# Designing a nanobody against a Clostridium PTS sugar transporter subunit IIB

The surface this nanobody covers on the Clostridium PTS sugar transporter subunit IIB is mostly helical, with adjoining loops and a little strand. It mixes leucines and a tyrosine with polar and charged side chains.

Target sequence: MKILFICCAGMSSSLVVKKLEDYIDTLKSSNTTNLNLTIEAIPLDKFRNVKDDYDIILLAPQIAYKLKEFKKLISDKNKSIPVSIIKGLDYGLLRVDNILSSALLLIKESKELNSKVF

Starting nanobody: EVQLVESGGGQVETGGSLRLSCQASGSLSSYVLLAWFRQRPGKEREFVATIGLLSGSTTYGSSVKGRFTISRDNAKSTVYLQMNSLKPEDTAVYYCYALDIEDESWGQGTQVTVSS

Here is the predicted structure of the unmutated complex.
Amino acid sequence: MKILFICCAGMSSSLVVKKLEDYIDTLKSSNTTNLNLTIEAIPLDKFRNVKDDYDIILLAPQIAYKLKEFKKLISDKNKSIPVSIIKGLDYGLLRVDNILSSALLLIKESKELNSKVF
Amino acid sequence: EVQLVESGGGQVETGGSLRLSCQASGSLSSYVLLAWFRQRPGKEREFVATIGLLSGSTTYGSSVKGRFTISRDNAKSTVYLQMNSLKPEDTAVYYCYALDIEDESWGQGTQVTVSS
Repeated sequence: MKILFICCAGMSSSLVVKKLEDYIDTLKSSNTTNLNLTIEAIPLDKFRNVKDDYDIILLAPQIAYKLKEFKKLISDKNKSIPVSIIKGLDYGLLRVDNILSSALLLIKESKELNSKVF
Repeated sequence: EVQLVESGGGQVETGGSLRLSCQASGSLSSYVLLAWFRQRPGKEREFVATIGLLSGSTTYGSSVKGRFTISRDNAKSTVYLQMNSLKPEDTAVYYCYALDIEDESWGQGTQVTVSS
């Protein structure tokens, strides 16, 4: 499972990514899991193309205006990777549990909602 | 696997209060999030409340905000839903939900019935 984080360049982006990676490592230890969960972070101005190996793309709130453009890029590549904007409050307060839980829920929904009956 | 055991459901009059409990197997620190969902008669399951297990941040569905409070007790591996000012439209089966990095788990559900 791979998460792509796209941001404006800066120290805030590095801090969010570092804390999120540390949190994931803590969860892997607590759950005794073999889950391969990784994060790749790139700044918007260095983004070239969507790779086939991402399960979700997270946009920093500062680049939320790009949401439509990213969804079009994915659709033009005949992919169905979910794209979501990180909530500004979660980003600013470094609530990496909220960032991670939102991403995990969207990945699960995109893989499989229509086959479950409730 | 994760086991979630709900309790505290029942019948109560309009304006009354109930407290739901959800005891999780293992430590709460192994989960990313605990949440409450509900399914009202004839409707799809809907979000009620969640608590982030690192930050402690809480989020509520718009129909319950200000009336319901989610909380936790890490020592008991338990999450609570305090429901105040109950209305007939709060009548539902309430489900505990847990998310870790691999999987999700649902409780069996507990019935809440609010009489007018």

Every structure and outcome here comes from computer prediction, with nothing measured in a lab. Numbering runs sequentially along each chain, without an antibody scheme. Each step makes substitutions in the working design, the best nanobody so far.

1. What do L33M in CDR1 and I101L in CDR3 do? Predicted affinity is higher, and both enter the working design. Binder M33 rests against target S101, as the leucine did. Binder L101 still meets target L27 and K28 but gives up L35 and L37. These contacts do not explain the gain, and neither substitution can be credited alone.

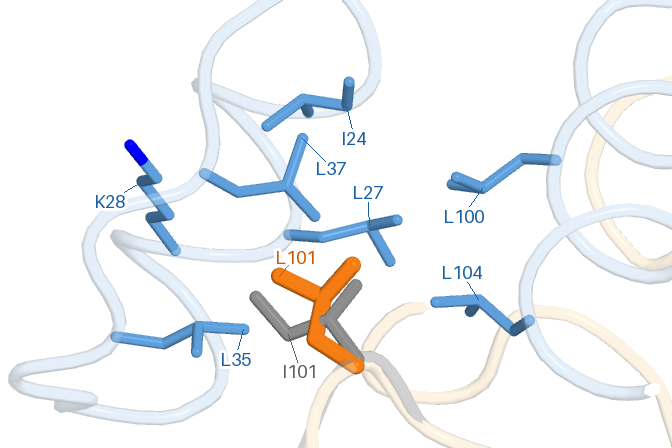
I101L is shown near target L27, K28, L35 and L37, with the old side chain gray, the new one orange and target residues blue. Here and below, any dashes link polar atoms that lie close in one sampled model; the description keeps to bonds found in a majority of the models.

2. How does the design fare with G52K in CDR2 and E104Y in CDR3? It underperforms badly in silico, with no reliable pose. Binder G52 lies just within reach of target D97 and N98, so a lysine may not fit. Removing binder E104's charge near target E112 might ease repulsion, but no net benefit appears.

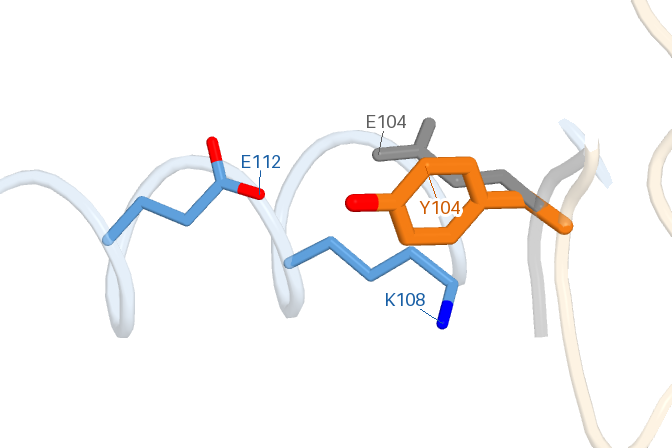
E104Y is overlaid on the earlier pose beside target K108 and E112.

3. What follows from G52S, S57D and L99F? Predicted affinity is far lower, and the binder cannot be placed with confidence. In the working design, S57 hydrogen-bonds to target N98, while L99 nestles among target S101, L104, L105 and K108. A new charge or a bulky ring could disturb these contacts.

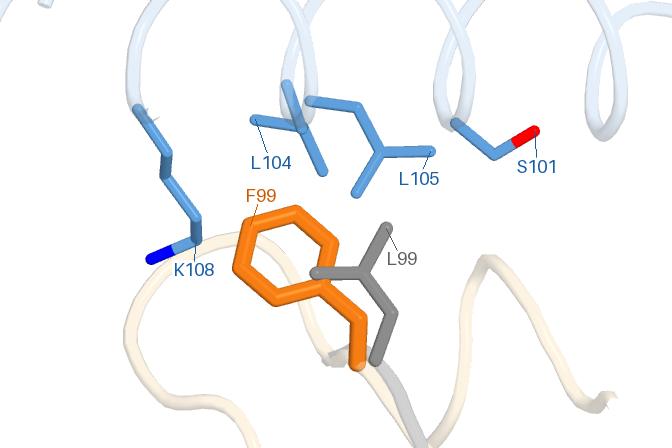
L99F is overlaid on the earlier pose among target S101, L104, L105 and K108.

4. What about S29R and S30D in CDR1, with S55D in CDR2? The set is predicted to be very harmful and yields no trustworthy complex. Binder S55 hydrogen-bonds to target D97, so an aspartate would put two negative charges together. The CDR1 changes, near target S30 and N31, may also contribute.

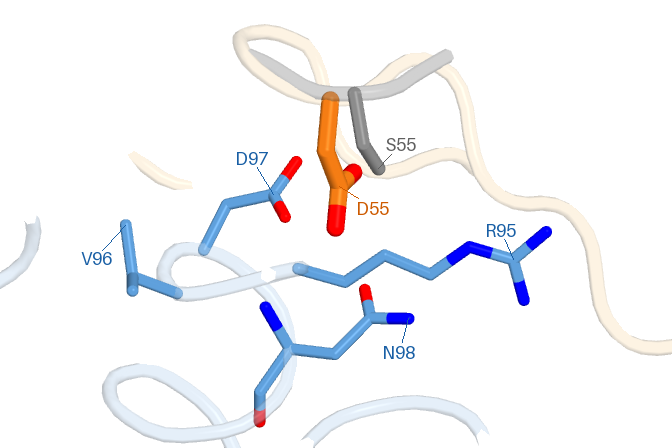
S55D is overlaid on the earlier pose beside target R95, D97 and N98.

5. How does CDR2 respond to G52P, L53G and L54R? The variant underperforms severely in silico, and its position is uncertain. Binder L53 and L54 both make backbone hydrogen bonds to target D97, which proline and glycine could upset by reshaping the loop. Arginine also replaces the leucine lying against target Y23.

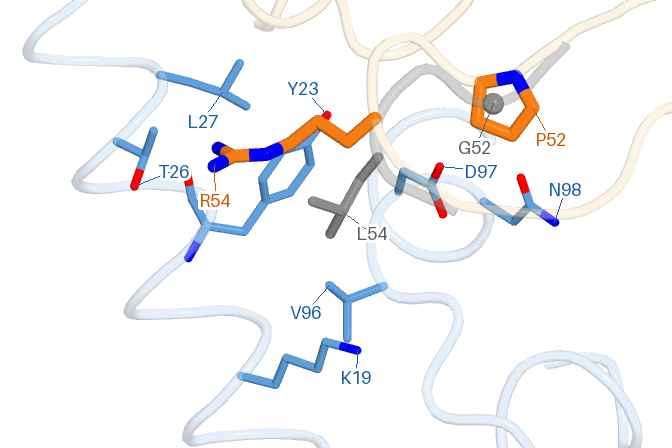
L54R and G52P are overlaid on the earlier pose near target Y23, D97 and N98.

6. What happens with S55K, L101F and E102Y? Predicted affinity is much lower, with no dependable pose. The replaced side chains hydrogen-bond to target D97, press on target L27 and K28, and hydrogen-bond to target T33, respectively. Any of the larger replacements could be responsible.

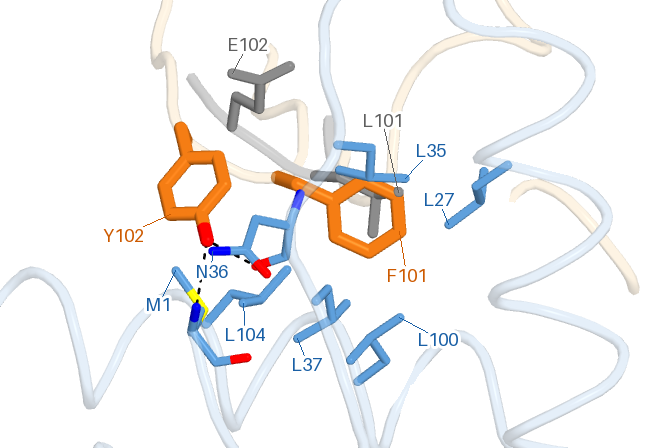
L101F and E102Y appear with target L27, L35, L37 and L104.

7. Where does pairing S55D with D100V lead? The pair is predicted to be very harmful. Binder D55 gains a salt bridge to target R95 but loses the hydrogen bonds to target D97 and sits near its negative charge. Binder S57 loses target R95 and N98, while position 100 remains peripheral. The disruption of CDR2 probably outweighs the salt bridge and new contacts in the other loops.

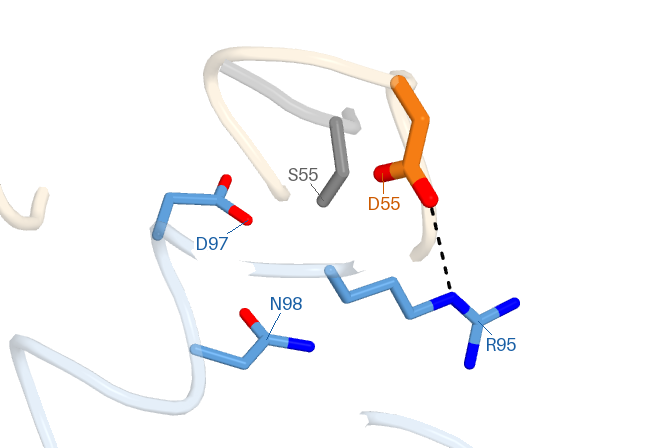
S55D appears with target R95, D97 and N98.

8. Do L53S and E104D change the picture? Predicted affinity is about the same, so the working design stays. Binder S53 keeps the backbone hydrogen bond to target D97, an interaction that does not require a leucine side chain. Binder D104 gains a salt bridge to target K108, without evident overall benefit.

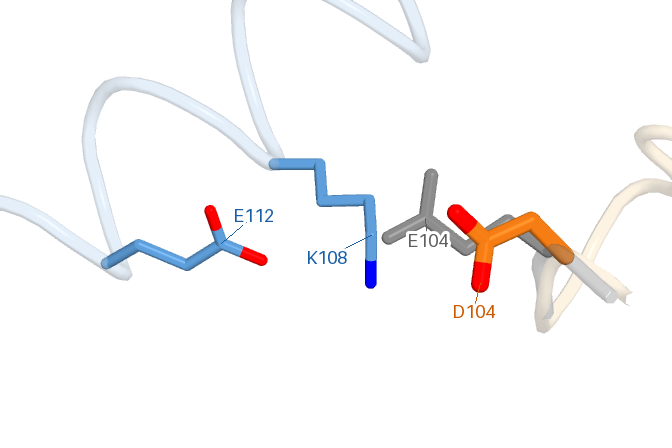
E104D appears with target K108 and E112.

9. What comes of S29D and S30Y? They are predicted to be harmless but bring no gain, and are not kept. Binder position 29 still only grazes the target. Binder Y30 retains the backbone hydrogen bond to target N31 and adds contact with target S30, suggesting a tolerant edge.

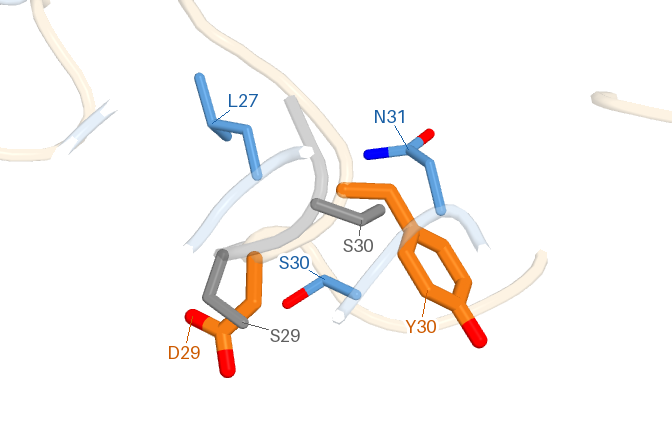
S30Y and S29D appear with target L27, S30 and N31.

10. How do S57D, L99S and E104K fare together? They underperform badly in silico, leaving no credible pose. Serine would remove much of binder L99's nonpolar contact with the target helix, and aspartate might disturb binder S57's bond to target N98. The new lysine could also repel target K108.

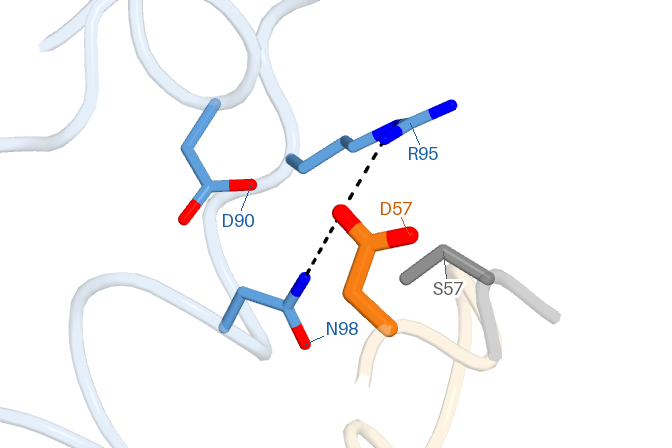
S57D appears with target D90, R95 and N98.

11. What is the effect of S55R with D100E? Predicted affinity is far lower, and the complex is unresolved. Arginine might seem to complement target D97, yet variants with aspartate, lysine or arginine at binder position 55 all fare poorly. Serine's small size and hydroxyl may be what counts, although it is never changed alone.

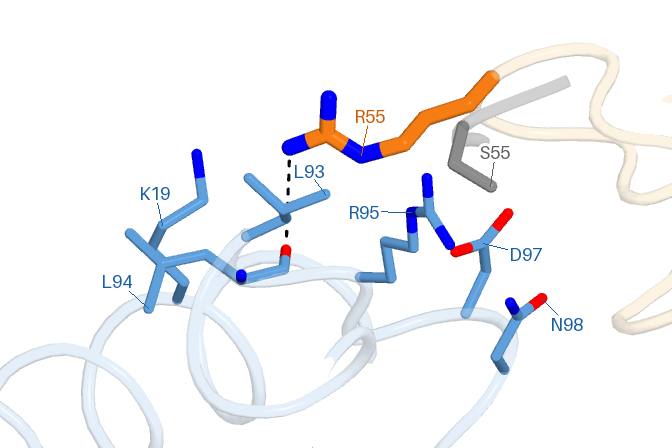
S55R appears with target R95, D97 and N98.

12. What do V32I and L34V in CDR1 do alongside L53I? This variant outperforms the working design in silico and replaces it. The larger binder I32 keeps valine's contacts with target D97, L100 and S101 and also reaches target L27. Binder V34 has no steady contact, and I53 keeps its backbone bond. Fuller packing at position 32 is a plausible cause, even though binder Y97 loses target L105 and binder L99 loses target L104.

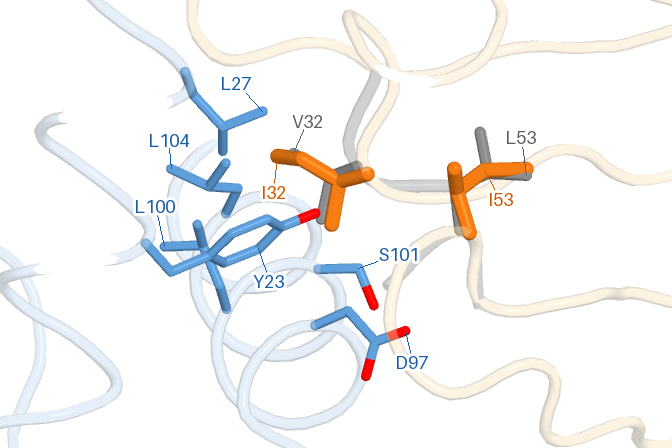
V32I and L53I appear with target Y23, L27, D97, L100 and S101.

13. How about I53K, L54D and S57Q? The trio is predicted to be very harmful, with no reliable placement. Binder L54 lies against target Y23 and D97, where aspartate would trade nonpolar contact for likely repulsion. Glutamine may also be too long to reproduce binder S57's bond to target N98.

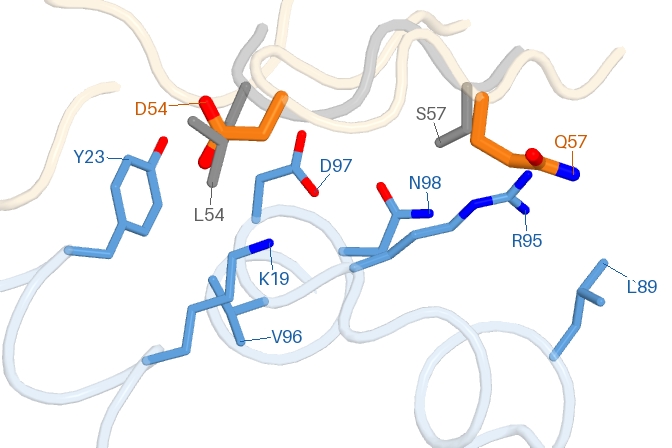
L54D and S57Q are overlaid on the earlier pose near target Y23, R95, D97 and N98.

14. How does CDR3 respond to E102D and D103G? Predicted affinity is essentially unchanged, and neither is carried forward. The shorter binder D102 still hydrogen-bonds to target T33, though it no longer reaches target L35. Binder position 103 has no lasting contact in either form.

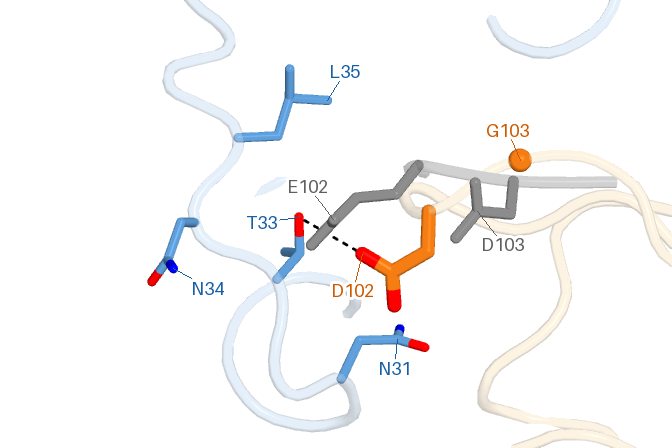
E102D and D103G appear with target N31, T33, N34 and L35.

15. What results from I32V, V34L and I53S? Predicted affinity is lower. Binder V32 loses contact with target L27, while S53 keeps the backbone bond to target D97. Since that serine is tolerated in step 8, the result supports a role for I32, though position 34 changes with it again.

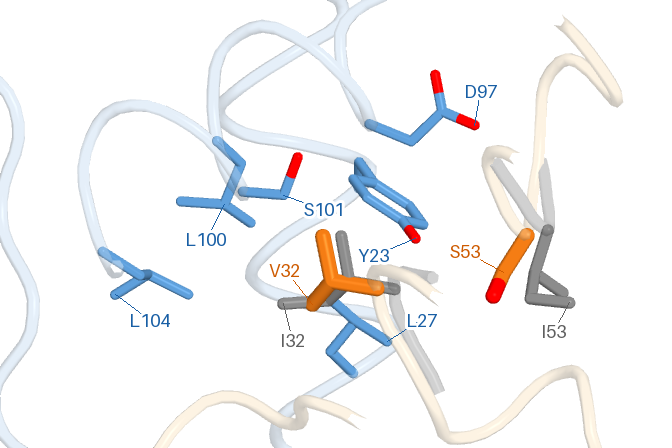
I32V and I53S appear with target L27, D97, L100 and S101.

16. Where do I32H and E104D take the design? It underperforms severely in silico, with no convincing pose. Binder E104 now forms a salt bridge with target K108, but aspartate does so too in step 8. Suspicion therefore falls on histidine, whose polar ring may fit poorly beside target L27 and L100.

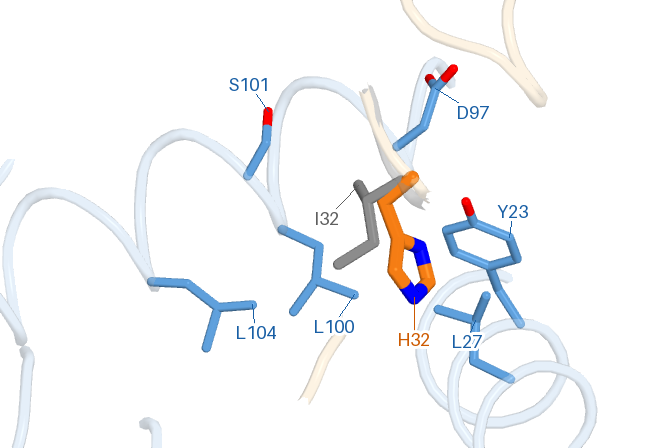
I32H is overlaid on the earlier pose among target L27, D97, L100 and S101.

17. What happens with G52A, L99G and L101I? Predicted affinity is much lower, and no firm pose emerges. Glycine removes the binder side chain resting on target S101 and L105, and alanine may crowd target D97 and N98. Binder I101 is accommodated in the starting design, so it seems less likely to be the main cause.

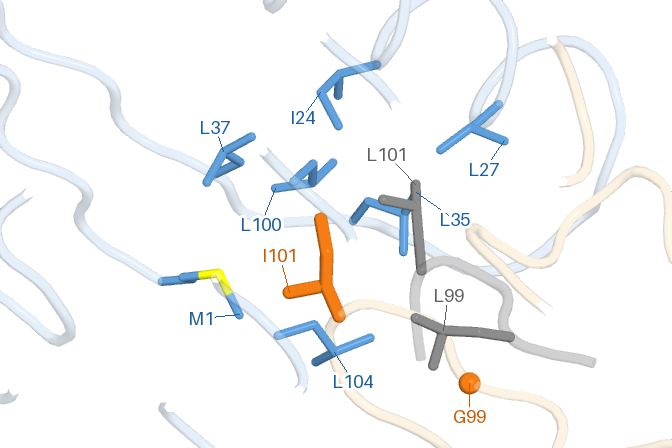
L101I and L99G appear with target L27, L35, L37, L100 and L104.

The best design overall comes from step 12 and carries V32I, L33M, L34V, L53I and I101L. Its predicted affinity is far higher than the starting nanobody's, and its interface is modelled with confidence.

Final nanobody: EVQLVESGGGQVETGGSLRLSCQASGSLSSYIMVAWFRQRPGKEREFVATIGILSGSTTYGSSVKGRFTISRDNAKSTVYLQMNSLKPEDTAVYYCYALDLEDESWGQGTQVTVSS

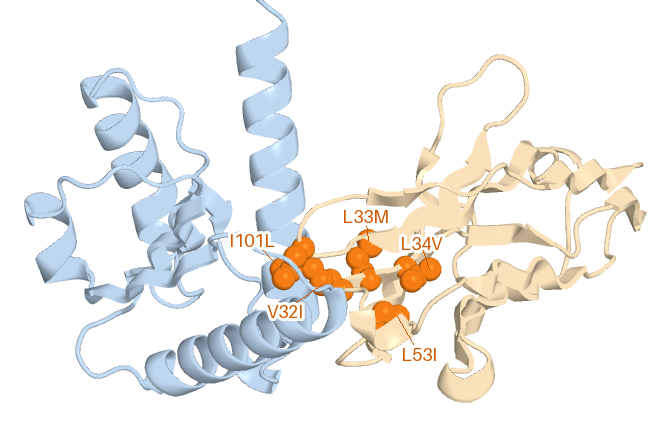
The whole final complex shows the target in pale blue and the binder in pale orange, with side chains that differ from the start as orange spheres.

Because substitutions come in groups, the preferences at each position are inferences. The predictions favor a CDR2 fitted around target R95, D97 and N98: glycine at binder position 52, backbone hydrogen bonds from 53 and 54, leucine at 54 against target Y23, and small hydrogen-bonding serines at 55 and 57. They also favor aliphatic side chains against the helices, with isoleucine at binder position 32 and leucines at 99 and 101. Acidic residues at binder positions 102 and 104 suit target T33 and K108, while binder positions 29, 30 and 103 appear more forgiving.

The predictions argue against enlarging binder G52, putting charge at 54, 55 or 57, placing rings at 32, 99 or 101, and shrinking L99. Here they favor modest nonpolar adjustments that leave the CDR2 hydrogen bonds intact.